Researcher: The target is a bacterial holo-[acyl-carrier-protein] synthase, the enzyme that attaches a phosphopantetheine arm to acyl carrier protein. The site is a largely helical, charged surface with adjoining loops, and the binder is an antibody Fv.

Target sequence: MSKIIGVGTDIVEVGRVLKSCEKHSFLNKYYTEAERELIKRRKSCAATNFAGKEAVAKAFGTGFLNCMPEDIEILRDEKGKPYVNLSEKAEKIVKEKGITKIHISLSDTDKLAMAYAVAEGD

Starting design: VH: EVQLVQSGAEVKKPGSSVKVSCKASGGALSKYTISWVRQAPGQGLEWMGVIITSLGYLNYAQKFQGRVTITADESTSTAYMELSSLRSEDTAVYYCAREDVGDPEKVYWGQGTLVTVSS VL: NFMLTQPHSVSESPGKTVTISCTRSSGRISLYWVQWYQQRPGSAPTTVIYEDSKRPSGVPDRFSGSIDSSSNSASLTISGLKTEDEADYYCQSGGTGNQYGVFGGGTKLTVL

A model of the two together, with the target as the first chain:
């Protein structure tokens, strides 16, 4: 029987995230190569992925204390559904906390991006 | 500096295939997004497809699905576009275009390859 | 699927300002980046605007780009027109999959 280990939410201003992405140092530090290509095709993904990374880190219960935003990669499947890939470092965190699944939902307007994450364990 | 050098002009008969090459200087193909774009005489630019070898990404415009094949050879830093079942409407200048993966500031274009399809 | 619609041609006198529109038929244009390309006869296109409003190095600041969410359109504005600006101009915007890099139909700019 599965149980909820943690939940996280985040809301960010789209304009502020896009402004930060004007600096290549921020863009390269915060996002993976695959995420940067996704953002190049759809700029709103910068803001929703930013919110998503924050939401997932909150669902871990640690924020980014033990991992960096690039350790939490958020992509889209063929149907546009968001999913989470974790680095080796972040996988270690989820294993230690008994997390077996991470669910994520993303939403945006022209001005705001929101994410909701649920960490599920057995 | 970055240069994209494409193969030379070709004259083809209807029903045949053409394979255009695009050789990149200044780095491995894995650093780049390669798009293929064509332009028929007196017409606008038409996107055909994209390959990003570092991400395993390959997609074609629906109009060309089933007739176009885009490949890349990392050892020679060369991308290829093959268009089959040629028709007179496929007469165009074919361009390769390159940009750095995740860095959209500049797009570099090859010189273009004229493909003429006539009987 | 979506289309980008541009006027077929525009003209204006040297020293004046021209604006070329690019209207997206479906989906919100504000969710995607818009690029603008200049093409002179017999030459490959070159970028004059990327990421909606940014200029590559070497492009004069009289070229500017903007987005209007209410009309679902992008605009290329060229101020202080010069005869060398006479060219075809294409907008491009993206999506994913088979709509990765859709081009507008192109606009012929004539400088009278």
């Amino acid at each position: 029987m599965s149980k909820i280990i943690g939940v996280g939410t985040d809301i960010v201003e789209v304009g502020r995230v896009l402004k930060s992405c004007e600096k290549h140092s921020f863009l390269n530090k915060y996002y993976t190569e695959a995420e940067r290509e996704l953002i190049k095709r759809r700029k709103s993904c910068a803001a929703t992925n930013f919110a998503g990374k924050e939401a997932v880190a909150k669902a871990f219960g640690t924020g980014f204390l033990n991992c960096m935003p690039e350790d939490i990669e958020i992509l889209r499947d063929e149907k546009g559904k968001p999913y989470v890939n974790l680095s080796e470092k972040a996988e270690k965190i989820v294993k230690e906390k008994g997390i077996t699944k991470i669910h994520i939902s993303l939403s945006d307007t022209d001005k705001l991006a929101m994410a909701y994450a649920v960490a599920e364990g057995d | 500096e970055v240069q994209l050098v494409q193969s030379g002009a070709e004259v083809k008969k209807p029903g045949s295939s053409v394979k255009v090459s695009c050789k990149a200087s200044g780095g491995a193909l894995s650093k780049y997004t390669i798009s293929w774009v064509r332009q028929a005489p007196g017409q606008g630019l038409e996107w055909m497809g994209v390959i990003i070898t570092s991400l395993g990404y390959l997609n074609y415009a629906q109009k060309f699905q089933g007739r176009v094949t885009i490949t890349a050879d990392e050892s020679t830093s060369t991308a290829y576009m093959e268009l089959s079942s040629l028709r007179s409407e496929d007469t165009a200048v074919y361009y390769c275009a390159r940009e750095d993966v995740g860095d959209p500031e500049k797009v570099y274009w090859g010189q273009g390859t004229l493909v003429t399809v006539s009987s | 699927n979506f289309m980008l619609t541009q006027p077929h041609s525009v003209s204006e006198s040297p020293g004046k300002t021209v604006t070329i529109s690019c209207t997206r038929s479906s989906g919100r244009i504000s969710l995607y980046w818009v690029q603008w390309y200049q093409q002179r006869p017999g030459s490959a296109p070159t970028t004059v605007i990327y990421e909606d409003s940014k200029r590559p190095s070497g492009v004069p600041d009289r070229f500017s780009g903007s987005i209007d969410s209410s009309s679902n359109s992008a605009s290329l504005t060229i101020s202080g027109l010069k005869t060398e600006d006479e060219a075809d101009y294409y907008c491009q915007s993206g999506g994913t999959g088979n709509q990765y890099g859709v081009f507008g139909g192109g606009t012929k700019l004539t400088v009278l």

Modeller: All structures and binding changes here are computed, and none comes from a bench measurement. Binder residues carry VH or VL and are numbered sequentially along each chain; unlabelled residues are the target's.

Researcher: The first step is VH V101->I/G102->D. Tell me plainly whether it helps or harms binding.

Modeller: The start has no reliable pose, so the old contacts are unknown. The pair is predicted to help, and becomes the current lead. Both new residues rest against R36, and VH D102 forms a salt bridge with it. An arginine offers both a greasy stem and a positive tip, which probably suits this pairing, though neither swap can be credited alone.

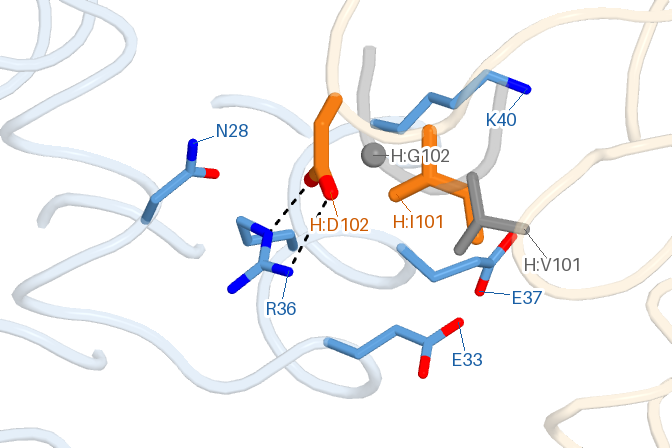
VH V101->I/G102->D near R36 and E37, with old side chains gray, new ones orange and target residues blue. In every panel, a dashed line is a polar contact in that particular model; a bond that most other predictions lack is treated as absent in the text.

Researcher: Does VH D102->E, lengthening the acid paired with R36, tend to improve or spoil binding?

Modeller: It is predicted to spoil it badly, so aspartate stays. No dependable pose remains. Since the charge is unchanged, the extra methylene may put the carboxylate in the wrong place.

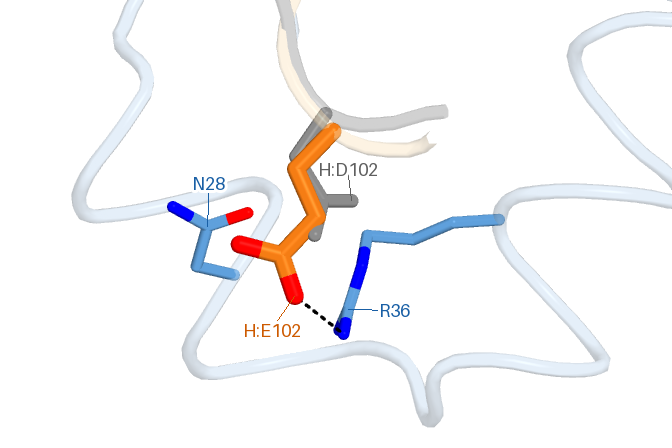
VH D102->E beside target N28 and R36.

Researcher: VL G95, in CDR-L3, grazes R41. True or false: with VL G95->L, the binder no longer binds as well as the current lead.

Modeller: True, it is predicted to bind less well. The leucine finds no lasting contact, VL N98 comes against R41, and VH I101 leaves R36. Bulk here may reshape the loop and shift the whole Fv.

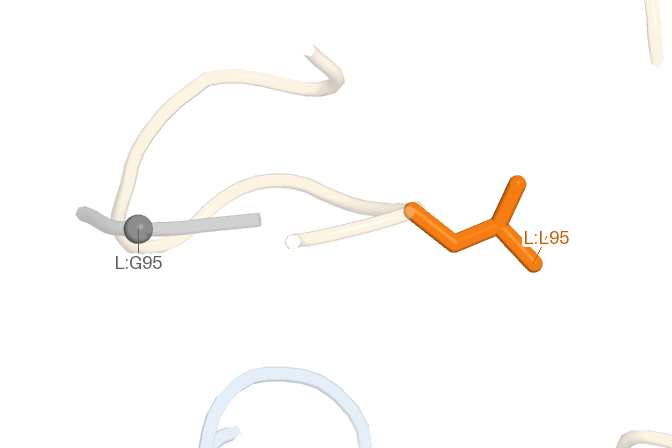
VL G95->L, with the old binder laid onto the new pose.

Researcher: In CDR-H2, VH L55 lies against E33, A34 and E37. Framework residue VL W33 touches L18, K40 and K43 and hydrogen-bonds to the I39 backbone. Does VH L55->F/VL W33->P help or harm?

Modeller: It harms predicted binding greatly, leaving no trustworthy placement. Proline removes a broad ring and restricts the backbone, while phenylalanine may crowd the helix. Either could be responsible.

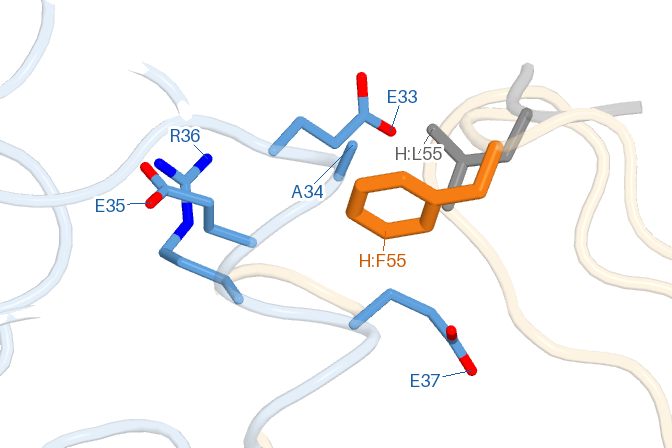
VH L55->F overlaid on the earlier pose, near E33, A34 and E37.

Researcher: VL L31, in CDR-L1, shares a backbone-to-backbone hydrogen bond with K43. Does VL L31->A tend to improve binding or spoil it?

Modeller: It tends to improve it in the predictions, and joins the current lead. The backbone now bonds to both K43 and S44, although VL K54 loses contact with E22. A smaller side chain probably lets the main chains settle together.

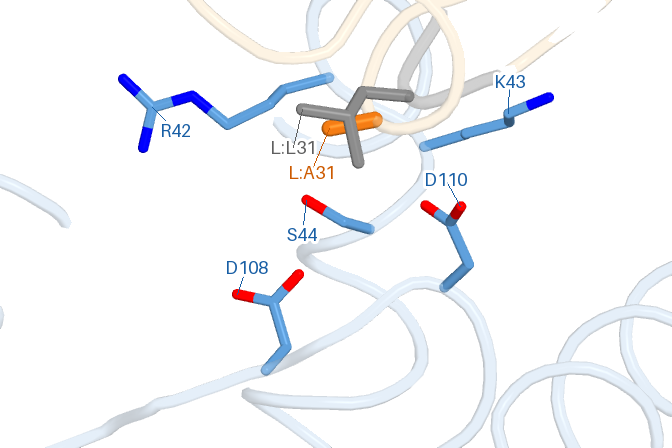
VL L31->A near target R42, K43 and S44.

Researcher: VH L55->Y/VL Y32->E changes the leucine on E33, A34 and E37, and a CDR-L1 tyrosine resting on R42. True or false: binding falls below the current lead's.

Modeller: True, and the predicted drop is large, with no settled pose. Glutamate might look like a partner for R42, but it gives up the ring's flat surface. Tyrosine may also be too large at VH 55; the effects cannot be separated.

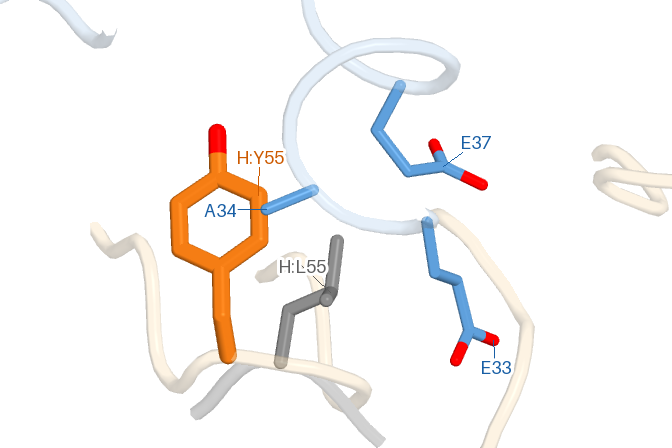
VH L55->Y beside target E33, A34 and E37.

Researcher: VH D102 has its salt bridge to R36, while VL Y100, in CDR-L3, touches E37 and R41 and hydrogen-bonds to E37. Tell me whether VH D102->Q/VL Y100->Q helps or harms.

Modeller: It harms modelled binding. VH Q102 only brushes H24, N28 and R36, VL Q100 hardly reaches R41, and VH I101 comes away from E37. Losing a charge pair and a ring together plausibly loosens both loops.

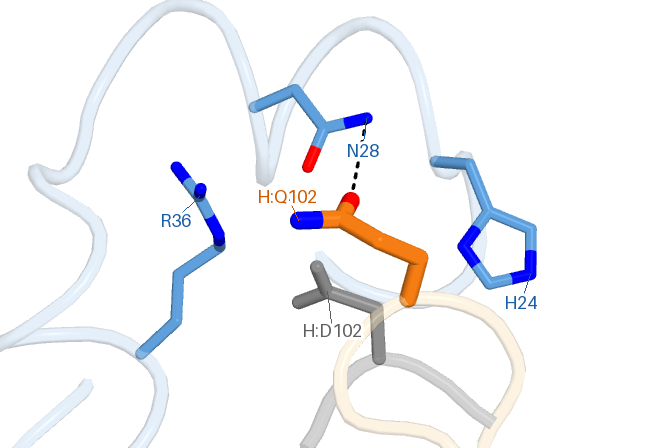
VH D102->Q near target H24, N28 and R36.

Researcher: VH E99, in CDR-H3, lies against K40 and forms a salt bridge with it. Would VH E99->Y improve or spoil binding?

Modeller: It is expected to spoil it. Tyrosine still touches K40, but the salt bridge is gone, which suggests that the negative charge matters beyond simply filling the space.

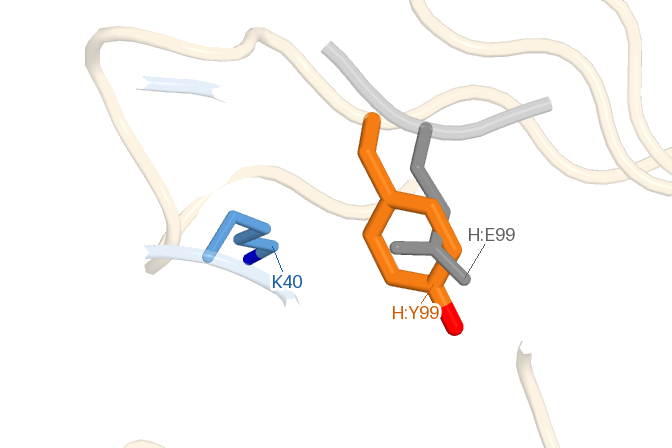
VH E99->Y beside target K40.

Researcher: VL A31 bonds to the K43 and S44 backbone, and VL W33 bonds to I39 while lying on K40 and K43. True or false: with VL A31->V/W33->F, the binder no longer matches the current lead.

Modeller: True, computed binding is weaker. Valine keeps both backbone bonds and adds contact with R42; phenylalanine keeps both lysines but cannot bond to I39. The cost could come from the changed ring or from branching next to the paired backbones.

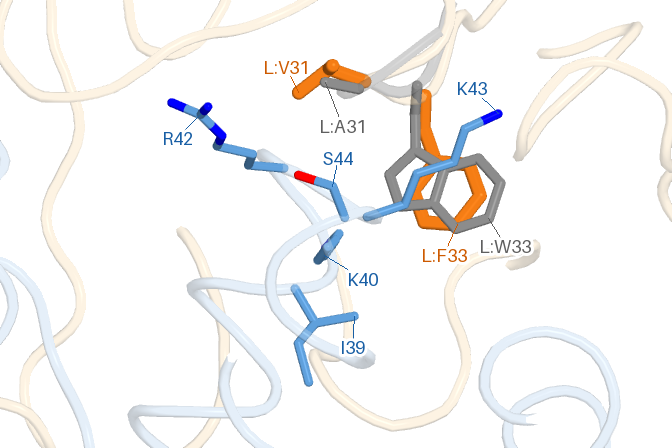
VL A31->V/W33->F near target I39, K40, R42, K43 and S44.

Researcher: VL W33->E puts an acid where tryptophan meets I39 and those two lysines. Does that help or harm?

Modeller: It harms predicted binding severely, and the Fv has no reliable position. The likely lesson is that this spot needs a ring against the lysines' hydrocarbon stems, and an opposite charge is no substitute.

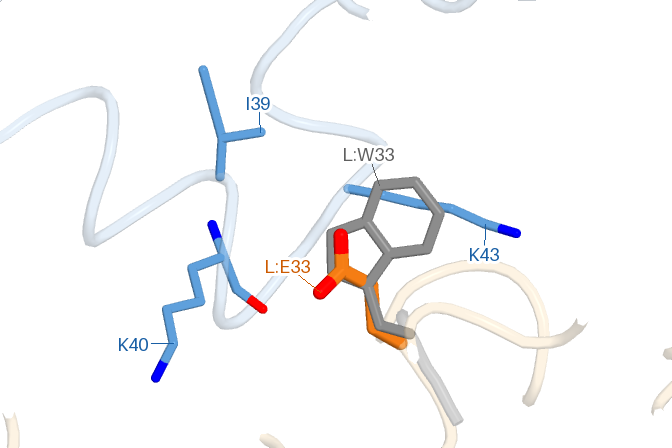
VL W33->E overlaid on the earlier pose, near I39, K40 and K43.

Researcher: VL Y100->F takes the hydroxyl off the tyrosine touching E37 and R41. Does that tend to improve or spoil binding?

Modeller: It tends to spoil it, by prediction. The ring stays on R41 but loses its contact and hydrogen bond with E37. A new backbone hydrogen bond from VH D100 to K40 apparently does not compensate, so the hydroxyl seems useful in this lead.

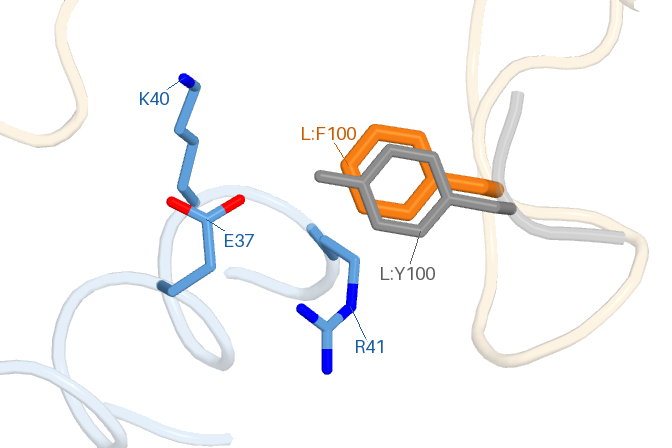
VL Y100->F near target E37, K40 and R41.

Researcher: VL G94, in CDR-L3, only skims R41. True or false: VL G94->S binds less well than the current lead.

Modeller: False; it is predicted to bind better, and the swap is kept. Serine sits properly against R41, probably filling a small gap that glycine leaves open.

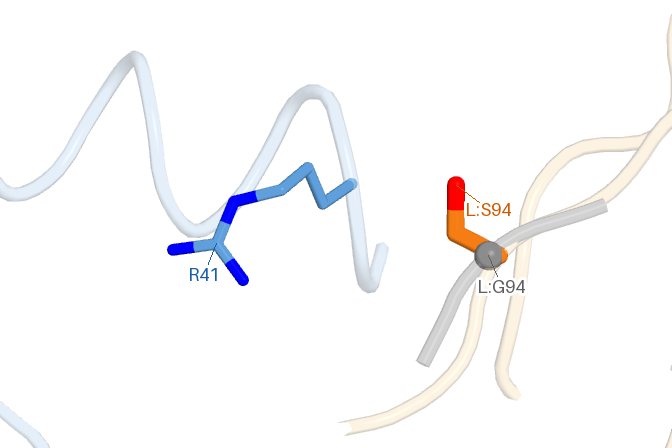
VL G94->S beside target R41.

Researcher: VL Y32->Q/W33->K replaces the ring on R42 and the ring on K40 and K43. Plainly, does it help or harm?

Modeller: It does great harm to modelled binding, and no convincing pose emerges. Two flat packing surfaces disappear and a positive charge arrives beside two lysines. Any of these may contribute.

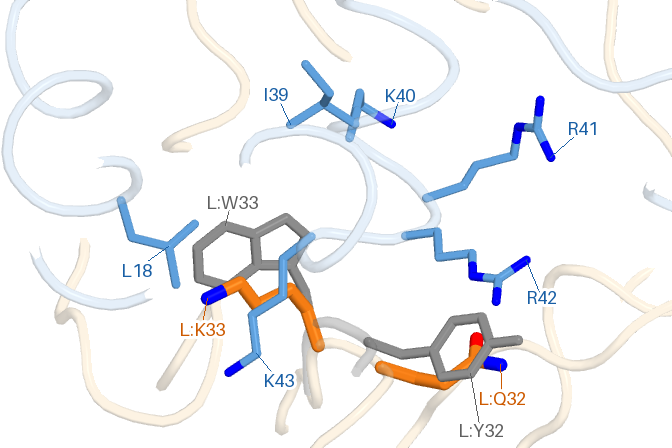
VL Y32->Q/W33->K overlaid on the earlier pose, near K40, R42 and K43.

Researcher: VL Y100 still bonds to E37 and rests on R41. Does VL Y100->Q by itself improve or spoil binding?

Modeller: The prediction is that it spoils it. Like phenylalanine, glutamine holds R41 but misses the E37 bond, perhaps for lack of reach. Since this swap is costly alone, the earlier paired loss cannot be pinned on VH D102->Q.

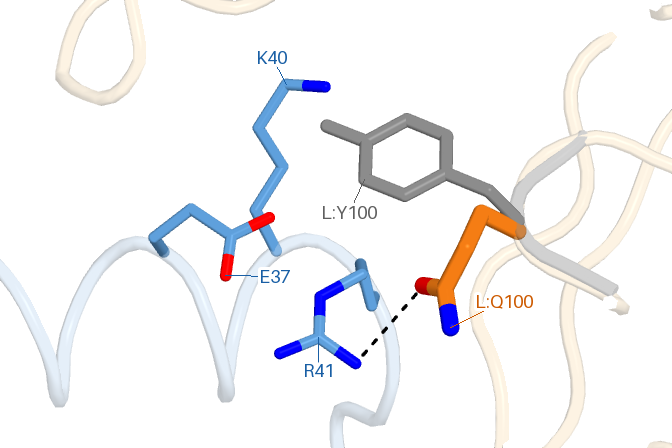
VL Y100->Q near target E37, K40 and R41.

Researcher: VL S30, in CDR-L1, hydrogen-bonds to D110 and, through its backbone, to K43; VL Y32 lies on R42. True or false: VL S30->E/Y32->K falls short of the current lead.

Modeller: True, it is predicted to bind far less well, with no secure pose to inspect. Repulsion is a reasonable guess, since the step puts an acid near D110 and a base near R42.

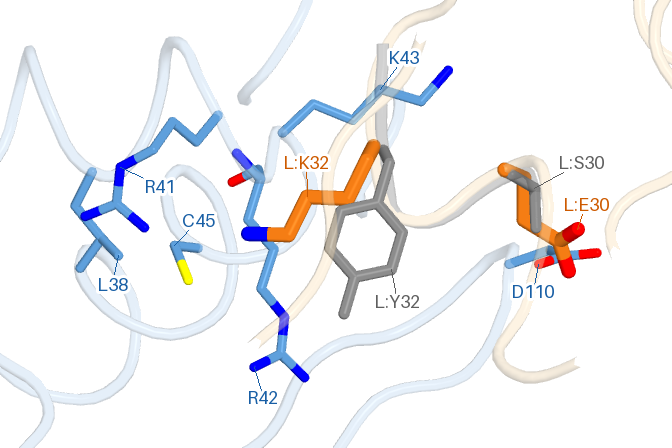
VL S30->E/Y32->K overlaid on the earlier pose, near R42, K43 and D110.

Researcher: VH Y57, in CDR-H2, makes only glancing contact with E37 and R41, and VL W33 still meets I39, K40 and K43. Does VH Y57->I/VL W33->Y help or harm?

Modeller: It helps predicted binding, and both swaps are carried forward. Isoleucine settles against E37, and tyrosine keeps a ring on both lysines. Yet the I39 bond goes, as does the bond from VL Y100 to E37, and VH D102 stops packing against R36 while keeping its salt bridge. A closer fit at VH 57 may outweigh this, but the contacts do not fully explain the gain, and neither swap is isolated.

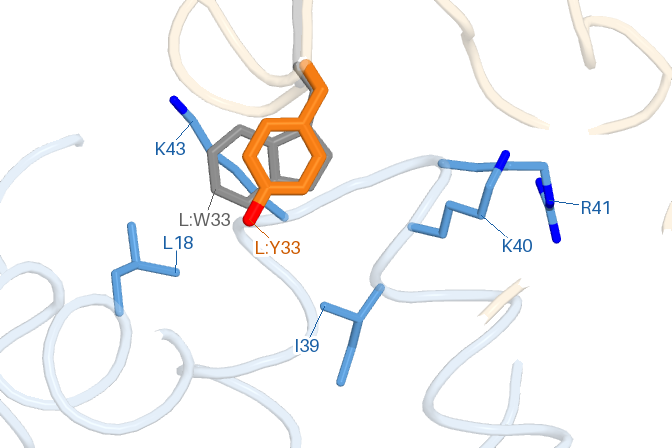
VL W33->Y near target I39, K40 and K43.

Researcher: Which design ranks best overall?

Modeller: The one carrying VH Y57->I/V101->I/G102->D and VL L31->A/W33->Y/G94->S. It has a confidently modelled interface and is predicted to bind far better than the start.

Its sequence: VH: EVQLVQSGAEVKKPGSSVKVSCKASGGALSKYTISWVRQAPGQGLEWMGVIITSLGILNYAQKFQGRVTITADESTSTAYMELSSLRSEDTAVYYCAREDIDDPEKVYWGQGTLVTVSS VL: NFMLTQPHSVSESPGKTVTISCTRSSGRISAYYVQWYQQRPGSAPTTVIYEDSKRPSGVPDRFSGSIDSSSNSASLTISGLKTEDEADYYCQSSGTGNQYGVFGGGTKLTVL

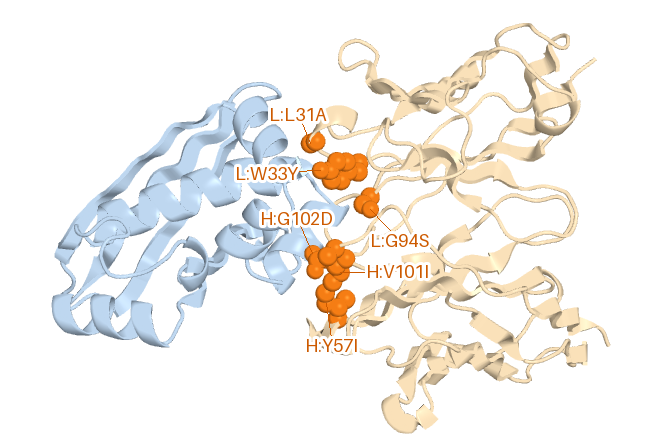
The whole final complex, with the target pale blue, the binder pale orange and side chains that differ from the start as orange spheres.

Researcher: What does this target want from a binder?

Modeller: The predictions favor acids in CDR-H3 facing the basic helix: glutamate at VH 99 for K40, and the shorter aspartate at VH 102 for R36. Beside them, aliphatic VH I52, L55, I57 and I101 cover the surface around E37, and VH S54 hydrogen-bonds to E33.

On VL, they favor aromatic rings along the target's long basic side chains: VL Y32 on R42, tyrosine or tryptophan at VL 33 on K40 and K43, and VL Y100 on R41. Small residues suit the close approaches, with VL A31 pairing its backbone with K43 and S44, and VL S94 meeting R41. At the acidic loop, VL R28 forms salt bridges with D108 and D110, and VL S30 and VL S69 bond to D110, though no step isolates these.

They disfavor lengthening VH D102, trading the charge at VH 99 for a ring, putting leucine at VL 95, and replacing VL Y100 with phenylalanine or glutamine. Aromatics at VH 55 and polar replacements for VL Y32 are suspect, though seen only in paired swaps. Every variant lacking an aromatic ring at VL 33 fares far worse, even when its charge complements the nearby lysines.